# Designing a nanobody against a Nitrososphaera DHHA1 domain protein

The target is a DHHA1 domain-containing protein from Nitrososphaera, and the sequence used may be just one domain of it.

Target sequence: STTRKVRAEGESAFKKLKALSRERLQSIAPAAGGNIKVYSGAFSGLADEALQEFAGAKIAEPGIIVVLANAAGADSAYFILARSEAIDLDCNKVFREAAGTNGRGGGKPHFVTGMVKKEKAEEIIRKISGDVLRLT

The site combines a helical surface with neighbouring strands and a glycine-rich stretch that runs into a loop. The binder is a 117-residue nanobody, numbered sequentially rather than by an antibody scheme.

Starting design: QVQLVESGGGLVQSGDSLRLSCTASGRTFSKDILGWYRQAPGKRRELVADIVFEYYTHYADSVKGRFTISRDNTKDTVYLQMNSLKPEDTAVYYCNANHGVELEDYWGKGTQVTVSS

Modelled complex:
């Protein structure tokens, strides 16, 4: 039927978007300082789930921080800040300080998600990346 | 109304296994970070395990290798498989669901696990 066919096509399109998103995220070159590597980038039109997947896979390795934004709407971008287990950093505090009134979010000390103003995403990423690299 | 309901607790002997379940009503878990915490008498609540979406699991050192967290988003359920239980694992175990974007943090009422020697 038309309804079943449209559902199947939507599911296939999402899988393709996720795969393309993975390829884009794999191209990130990390910034390194001391024992820490920071994977960061501001994107648009990716699958948010691919950002989650990338961050989760990366922080399973030691010494990793992930700072990503993905604009999907007119005004805002999905945001991830995550870190490896051994890094002594409260991602909630770091995100709150960097985003201020330009975003909202929270999570666990090792993994925060949020929404930030689209036009502030790169600035927030740069501030977090700079702050965490100075800790090395 | 969001409610998280834990089940599967009980009294067992050292070395036994238990499987805890937590099911949401009024909420879809698929976009949450899910976790299990525990609180023994006179102690602070501590993280046992969390699962970040479907992509990353994190365990307290004291339970690594013995406990496994998993999720089934089609049933809005998170599990904690607890093997090789020790008396030190005795506590009330709480389910947690957290959604960072929505600033939502939900807790169950807890289920008692008691491990006798």
């Amino acid at each position: 039927s038309t309804t079943r066919k449209v559902r199947a096509e939507g599911e296939s399109a999402f899988k393709k978007l996720k795969a393309l998103s993975r390829e884009r995220l794999q191209s990130i070159a990390p910034a390194a300082g001391g024992n820490i590597k920071v994977y960061s980038g501001a994107f648009s039109g990716l699958a948010d789930e691919a950002l989650q997947e990338f961050a989760g896979a990366k922080i399973a390795e030691p010494g990793i921080i992930v700072v990503l934004a993905n604009a999907a709407g007119a005004d805002s971008a999905y945001f991830i800040l995550a870190r490896s287990e051994a890094i002594d950093l409260d991602c909630n505090k770091v995100f709150r300080e960097a985003a201020g009134t330009n975003g909202r979010g929270g999570g666990k000390p090792h993994f925060v998600t949020g929404m930030v103003k689209k036009e502030k995403a790169e600035e927030i990423i740069r501030k977090i990346s700079g702050d965490v690299l100075r800790l090395t | 109304q969001v409610q998280l309901v834990e089940s599967g607790g009980g009294l067992v002997q050292s070395g036994d296994s238990l499987r805890l379940s937590c099911t949401a009503s009024g909420r879809t878990f698929s976009k949450d970070i899910l976790g299990w915490y525990r609180q023994a008498p006179g102690k602070r609540r501590e993280l046992v395990a969390d699962i970040v979406f479907e992509y990353y699991t994190h365990y307290a050192d004291s339970v690594k290798g013995r406990f496994t967290i998993s999720r089934d988003n089609t049933k809005d359920t998170v599990y904690l498989q607890m093997n090789s239980l020790k008396p030190e694992d005795t506590a009330v175990y709480y389910c947690n669901a957290n959604h960072g974007v929505e600033l939502e943090d939900y807790w169950g009422k807890g289920t008692q696990v008691t491990v006798s020697s």

Every structure and binding outcome here is computed, and none has been measured.

Initially, the binder's CDR2 lies across the helical surface and the target's His110 and Phe111, while CDR3 follows the target from Arg104 to Gly107. Each round makes one or more swaps in the best design so far, the incumbent, and is judged against it.

## Round 1: I33L

The predicted outcome of I33L for engagement of the target is a large loss. In CDR1, leucine rests against the target's Lys108 and Phe111 just as isoleucine does. The binder's Asp50 now reaches Lys108, but in CDR3 Gly100 loses its backbone hydrogen bond to target Gly106, and Val101 leaves target Thr113. Moving the side chain's branch point may disturb how the whole binder sits.

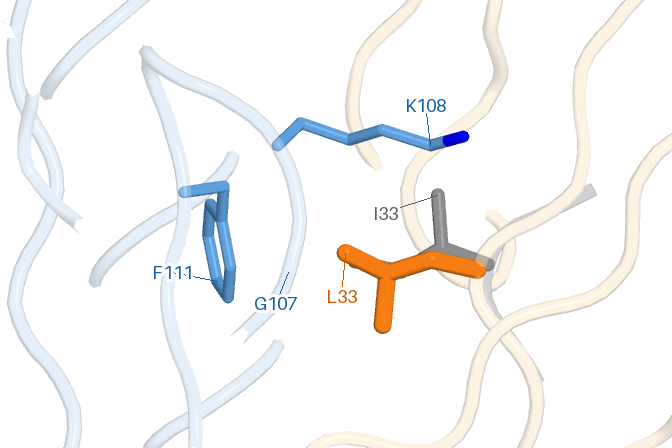
I33L is shown with the old side chain in gray, the new one in orange, and target Gly107, Lys108 and Phe111 in blue. The close-ups each come from a single predicted structure, whose polar contacts are dashed; the description keeps to bonds found in a majority of the models.

## Round 2: V52F and H58R

Introducing V52F and H58R in CDR2 is predicted to lower binding sharply. Phenylalanine extends valine's contact with target Phe111 to Lys108 and His110. Arginine keeps histidine's partners, adding a salt bridge to target Glu85 and a hydrogen bond to His110. However, the binder's Ile33 loses Phe111 and its Asp50 loses a hydrogen bond to His110. The larger side chains may crowd their neighbours, though neither can be blamed alone.

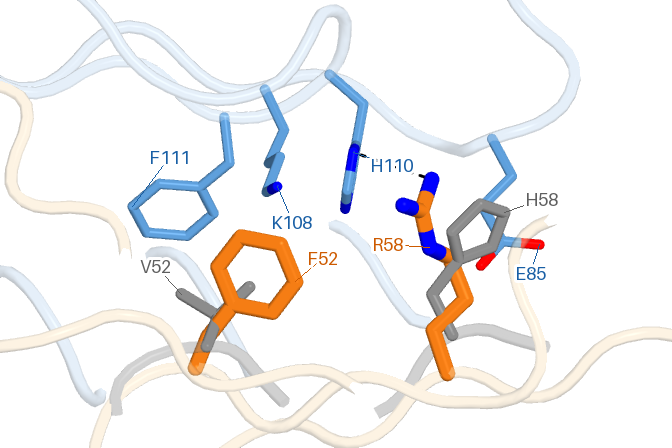
V52F and H58R are shown with target Glu85, Lys108, His110 and Phe111.

## Round 3: D50G and Y56L

With D50G and Y56L, affinity is expected to fall steeply. The variant cannot be placed reliably, so we can only consider what these CDR2 swaps remove. Glycine cannot supply aspartate's hydrogen bond to target His110, and leucine lacks the broad ring that covers target Gly56, Ile59, Ala60 and His110. Either could matter.

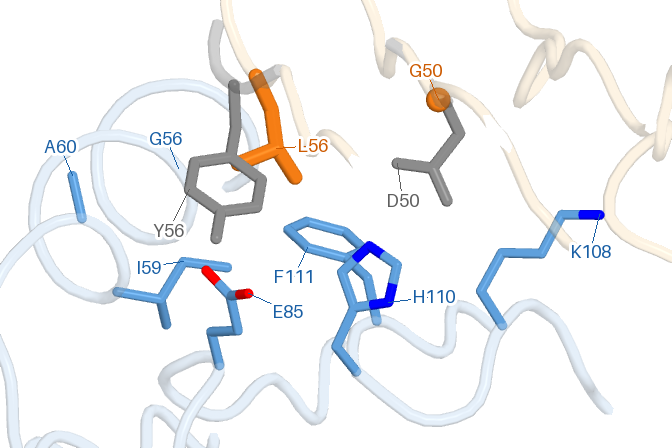
D50G and Y56L are laid onto the earlier design's pose, near target Gly56, Ile59, Ala60 and His110.

## Round 4: N98D

For N98D, the computed result is much poorer engagement. Asparagine in CDR3 sits against target Gly107, whereas aspartate only grazes Gly107 and Lys108, and the binder's Ile33 again slips off target Phe111. The side chains are nearly the same shape, which suggests that the added charge or the lost amide donor is responsible.

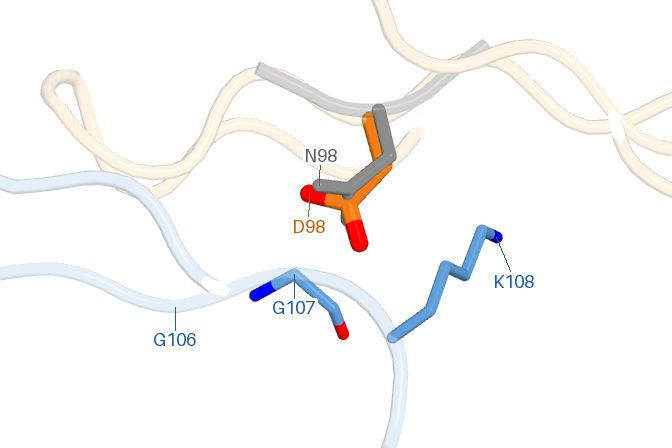
N98D is shown beside target Gly106, Gly107 and Lys108.

## Round 5: F53L and G100Q

Introducing F53L and G100Q is expected to weaken binding greatly, and no dependable complex emerges. In the incumbent, the ring of CDR2's Phe53 spans target Gln52, Phe111 and Thr113, while Gly100 in CDR3 pairs with the backbone of target Gly106. Leucine may cover too little, or glutamine may obstruct that close approach.

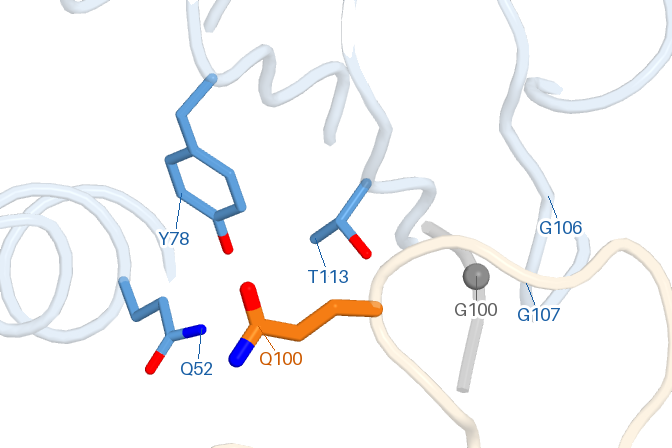
G100Q is shown with target Gln52, Tyr78, Gly106, Gly107 and Thr113.

## Round 6: V52I

With V52I, predicted affinity drops a long way. Isoleucine preserves valine's contact with target Phe111, but the binder's Ile33 loses its own, as it did in round 2. Positions 33 and 52 share this ring, and I infer that even an extra methylene at 52 takes room that Ile33 needs.

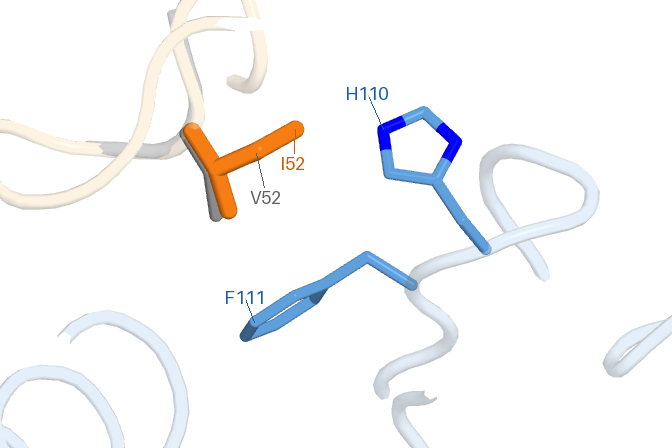
V52I is shown next to target His110 and Phe111.

## Round 7: Y56P

The modelled effect of Y56P on engagement is a heavy loss. Tyrosine's broad contact with target Gly56, Ile59, Ala60 and His110 shrinks to a brush with Ala60. The rest of CDR2 rearranges too. The binder's Phe53 trades target Phe111 and Thr113 for Glu53, its Tyr55 trades target Gln52 for Gly56, and its Glu54 comes near the like charge of target Glu53. Proline probably both uncovers the helix and distorts the loop.

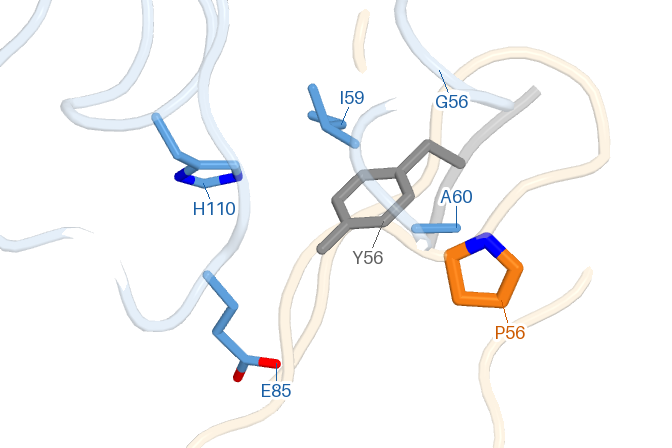
Y56P is shown with target Gly56, Ile59, Ala60, Glu85 and His110.

## Round 8: K31N

Introducing K31N is predicted to raise binding, and this variant becomes the incumbent. Neither lysine nor asparagine at this CDR1 position makes lasting contact with the target. The visible gain is in CDR3, where Val101 forms a backbone hydrogen bond to target Thr113. The effect is presumably indirect, and the contacts do not reveal its route.

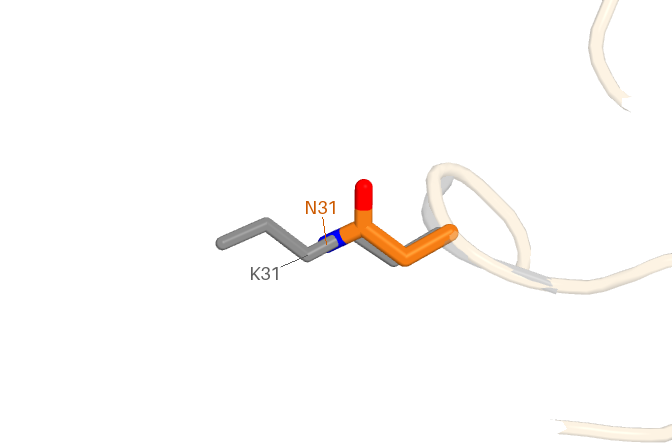
K31N is shown with no target residue close enough to be drawn.

## Round 9: T57R and H58N

With T57R and H58N, affinity is expected to increase, so both join K31N in the incumbent. Position 57 in CDR2 has no persistent target partner as either threonine or arginine. At 58, the incumbent's histidine leans on target Glu85, whereas asparagine settles against His110. A compact, neutral amide may fit better here, but the benefit cannot be assigned to either swap.

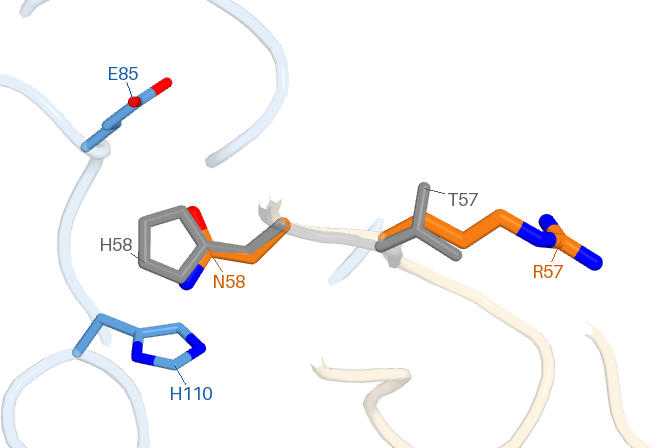
T57R and H58N are shown with target Glu85 and His110.

## Round 10: D50Y and G100T

The predicted outcome of D50Y with G100T is a severe loss of engagement. Tyrosine still hydrogen-bonds to target His110 and also presses against it and Lys108. Threonine keeps the backbone bond to target Gly106, nestles against Gly106 and Gly107, and hydrogen-bonds to Thr113. Meanwhile, the binder's Ile33, Tyr56 and Asn98 let go of target Phe111, Ala60 and Lys108, respectively. The added bulk seems to buy local contacts at the expense of the surrounding fit.

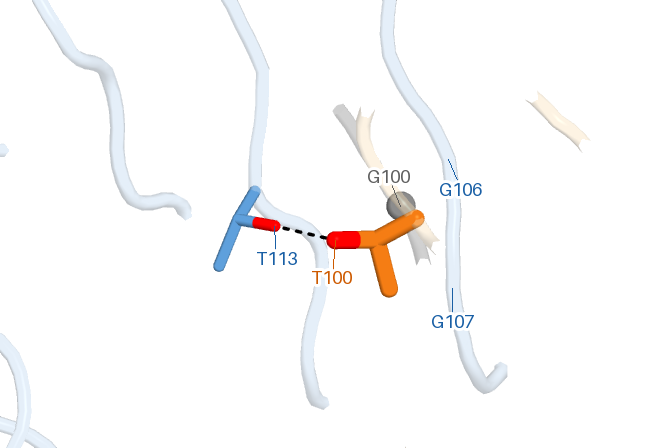
G100T is shown beside target Gly106, Gly107 and Thr113.

## Round 11: N98D

Introducing N98D into the current incumbent is predicted to lower binding substantially. Asparagine here touches both Gly107 and Lys108 of the target. Aspartate forms a salt bridge with Lys108 but gives up Gly107, and the binder's Val101 loses its backbone bond to target Thr113. Taken with round 4, this suggests that the neutral amide seats the binder better, whether or not the acid finds a partner.

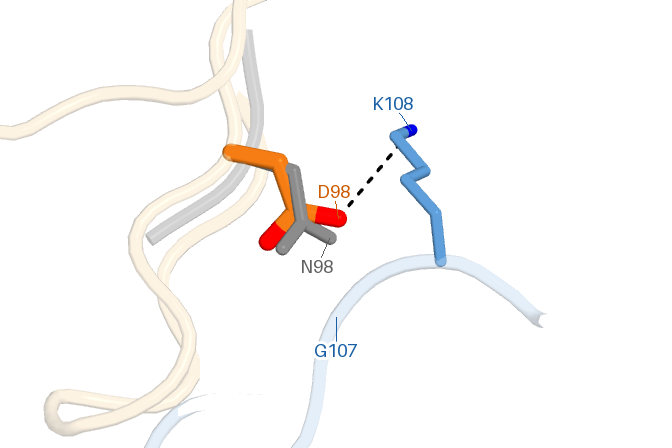
N98D is shown with target Gly107 and Lys108.

## Round 12: L103E

With L103E, computed affinity rises, and the swap enters the incumbent. Leucine in CDR3 lies against target Arg104 and Gly105. Glutamate gives up Arg104 but stays on Gly105 and hydrogen-bonds to its backbone, while Tyr55 in CDR2 gains a hydrogen bond to target Lys18. Glycine leaves its backbone accessible, which plausibly suits a polar partner. No salt bridge to Arg104 appears.

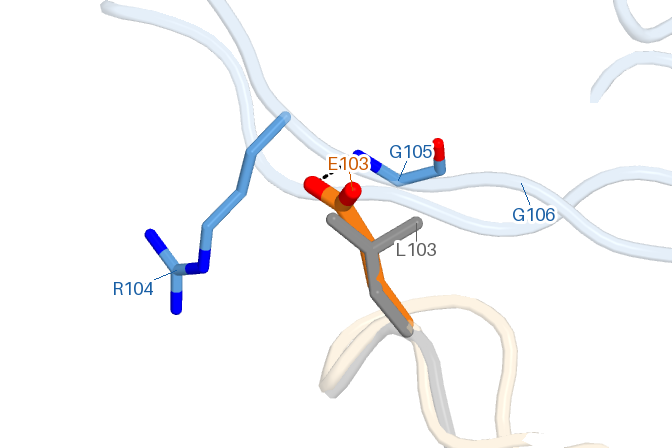
L103E is shown alongside target Arg104, Gly105 and Gly106.

## Round 13: I33L

In this background, the predicted result of I33L is far weaker engagement. Isoleucine contacts target Lys108 and Phe111, but with leucine the binder finds no convincing position. Since the swap preserves size and hydrophobicity, this round and round 1 point to shape, probably isoleucine's branching close to the backbone.

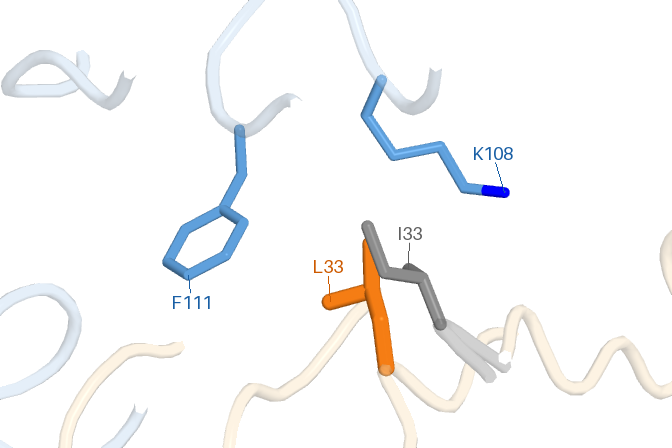
I33L is shown with target Lys108 and Phe111.

## Round 14: D50E and N58D

Introducing D50E and N58D is expected to cut binding sharply. Glutamate retains aspartate's hydrogen bond to target His110. At 58, aspartate abandons His110 and sits near the like charge of target Glu85. The binder's framework also loses its dealings with Glu85, both the Lys64 salt bridge and the unfavourable approach of Asp61. Repulsion is a reasonable explanation, although the longer side chain at 50 may contribute.

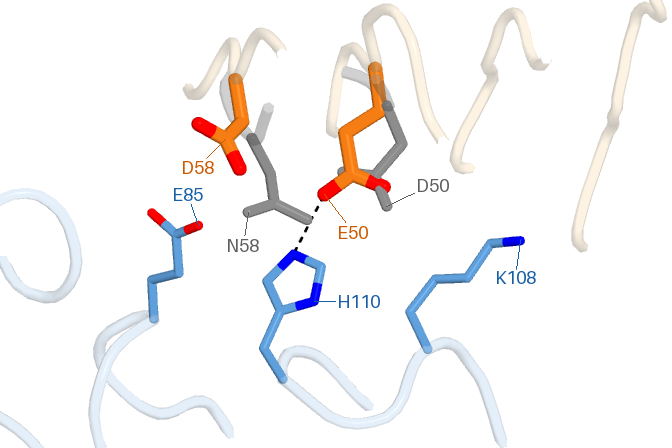
D50E and N58D are shown with target Glu85, Lys108 and His110.

## Round 15: N96H

With N96H, predicted affinity decreases greatly, and the placement of the binder becomes uncertain. Asn96 in CDR3 hydrogen-bonds to target Lys108, as does Tyr37 in the binder's framework. Histidine can also accept a hydrogen bond, but its larger ring may not fit this shared arrangement.

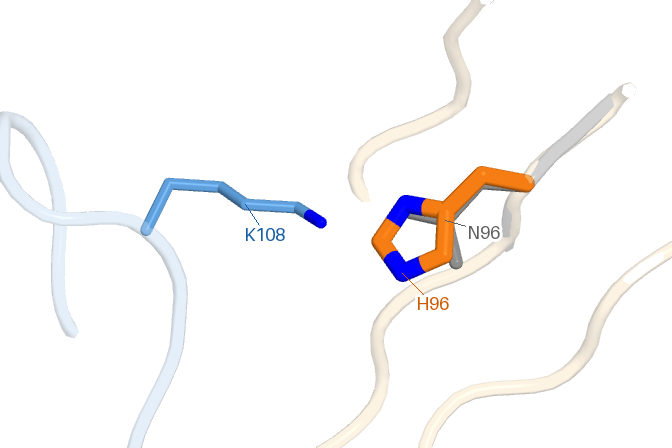
N96H is laid onto the earlier design's pose beside target Lys108.

## Round 16: F53K and G100F

The computed outcome of F53K with G100F is a large loss, with no trustworthy model of the complex. Lysine puts a flexible, charged chain where phenylalanine covered target Gln52, Phe111 and Thr113. At 100, a bulky ring replaces the glycine that pairs with target Gly106. As in round 5, the effects cannot be separated.

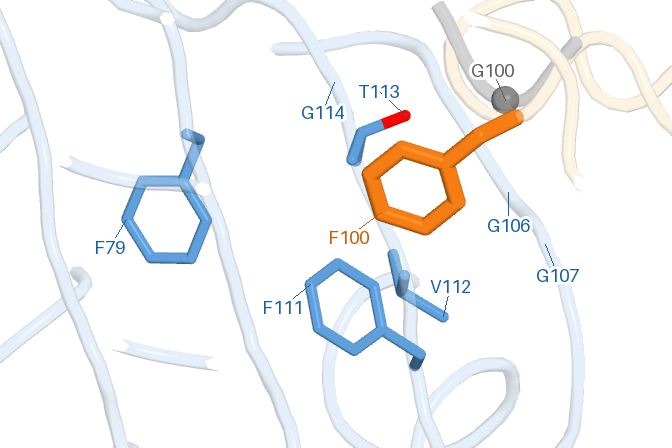
G100F is laid onto the earlier design's pose, near target Gly106, Gly107, Phe111 and Thr113.

## What the predictions favor

The best design is the incumbent from round 12, carrying K31N, T57R, H58N and L103E. Its interface is confidently modelled, and it is predicted to bind far better than the starting design.

Final design: QVQLVESGGGLVQSGDSLRLSCTASGRTFSNDILGWYRQAPGKRRELVADIVFEYYRNYADSVKGRFTISRDNTKDTVYLQMNSLKPEDTAVYYCNANHGVEEEDYWGKGTQVTVSS

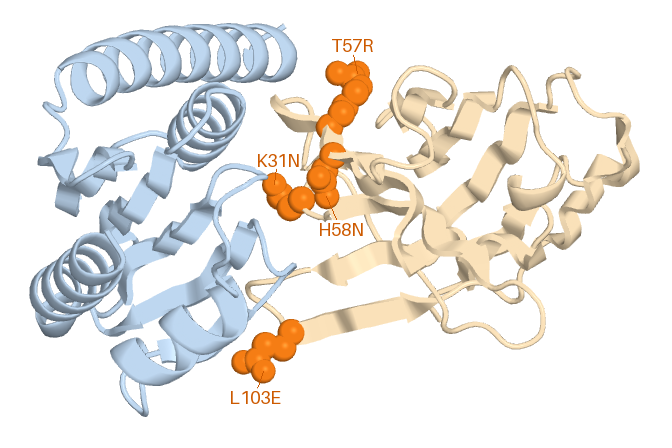
The final complex shows the target in pale blue, the binder in pale orange, and side chains that differ from the start as orange spheres.

The predictions favor a closely fitted hydrophobic group around target Phe111, made of the binder's Ile33, Val52 and Phe53, with aromatic Tyr55 and Tyr56 covering the helical surface. Target Lys108 is met by neutral polar partners in Tyr37, Asn96 and Asn98. His110 is met by the short side chains of Asp50 and Asn58, and Glu85 by the binder's Lys64.

Along the target's glycine-rich stretch, the models favor backbone recognition, with binder Gly100 paired to Gly106 and Glu103 bonded to Gly105. The binder's Val101 adds contact with target Tyr78 and Thr113 through Met115. Asn31 and Arg57 are retained without directly holding the target.

The clearest things to avoid are leucine at 33, extra bulk at 52, proline at 56, histidine at 96 and aspartate at 98. Enlarging 50 or 100, removing the side chain at 50, replacing the ring at 53 and putting an acid at 58 also look unfavourable, though these were tested only in pairs. On this target, the predictions seldom reward a new contact that displaces an established one nearby.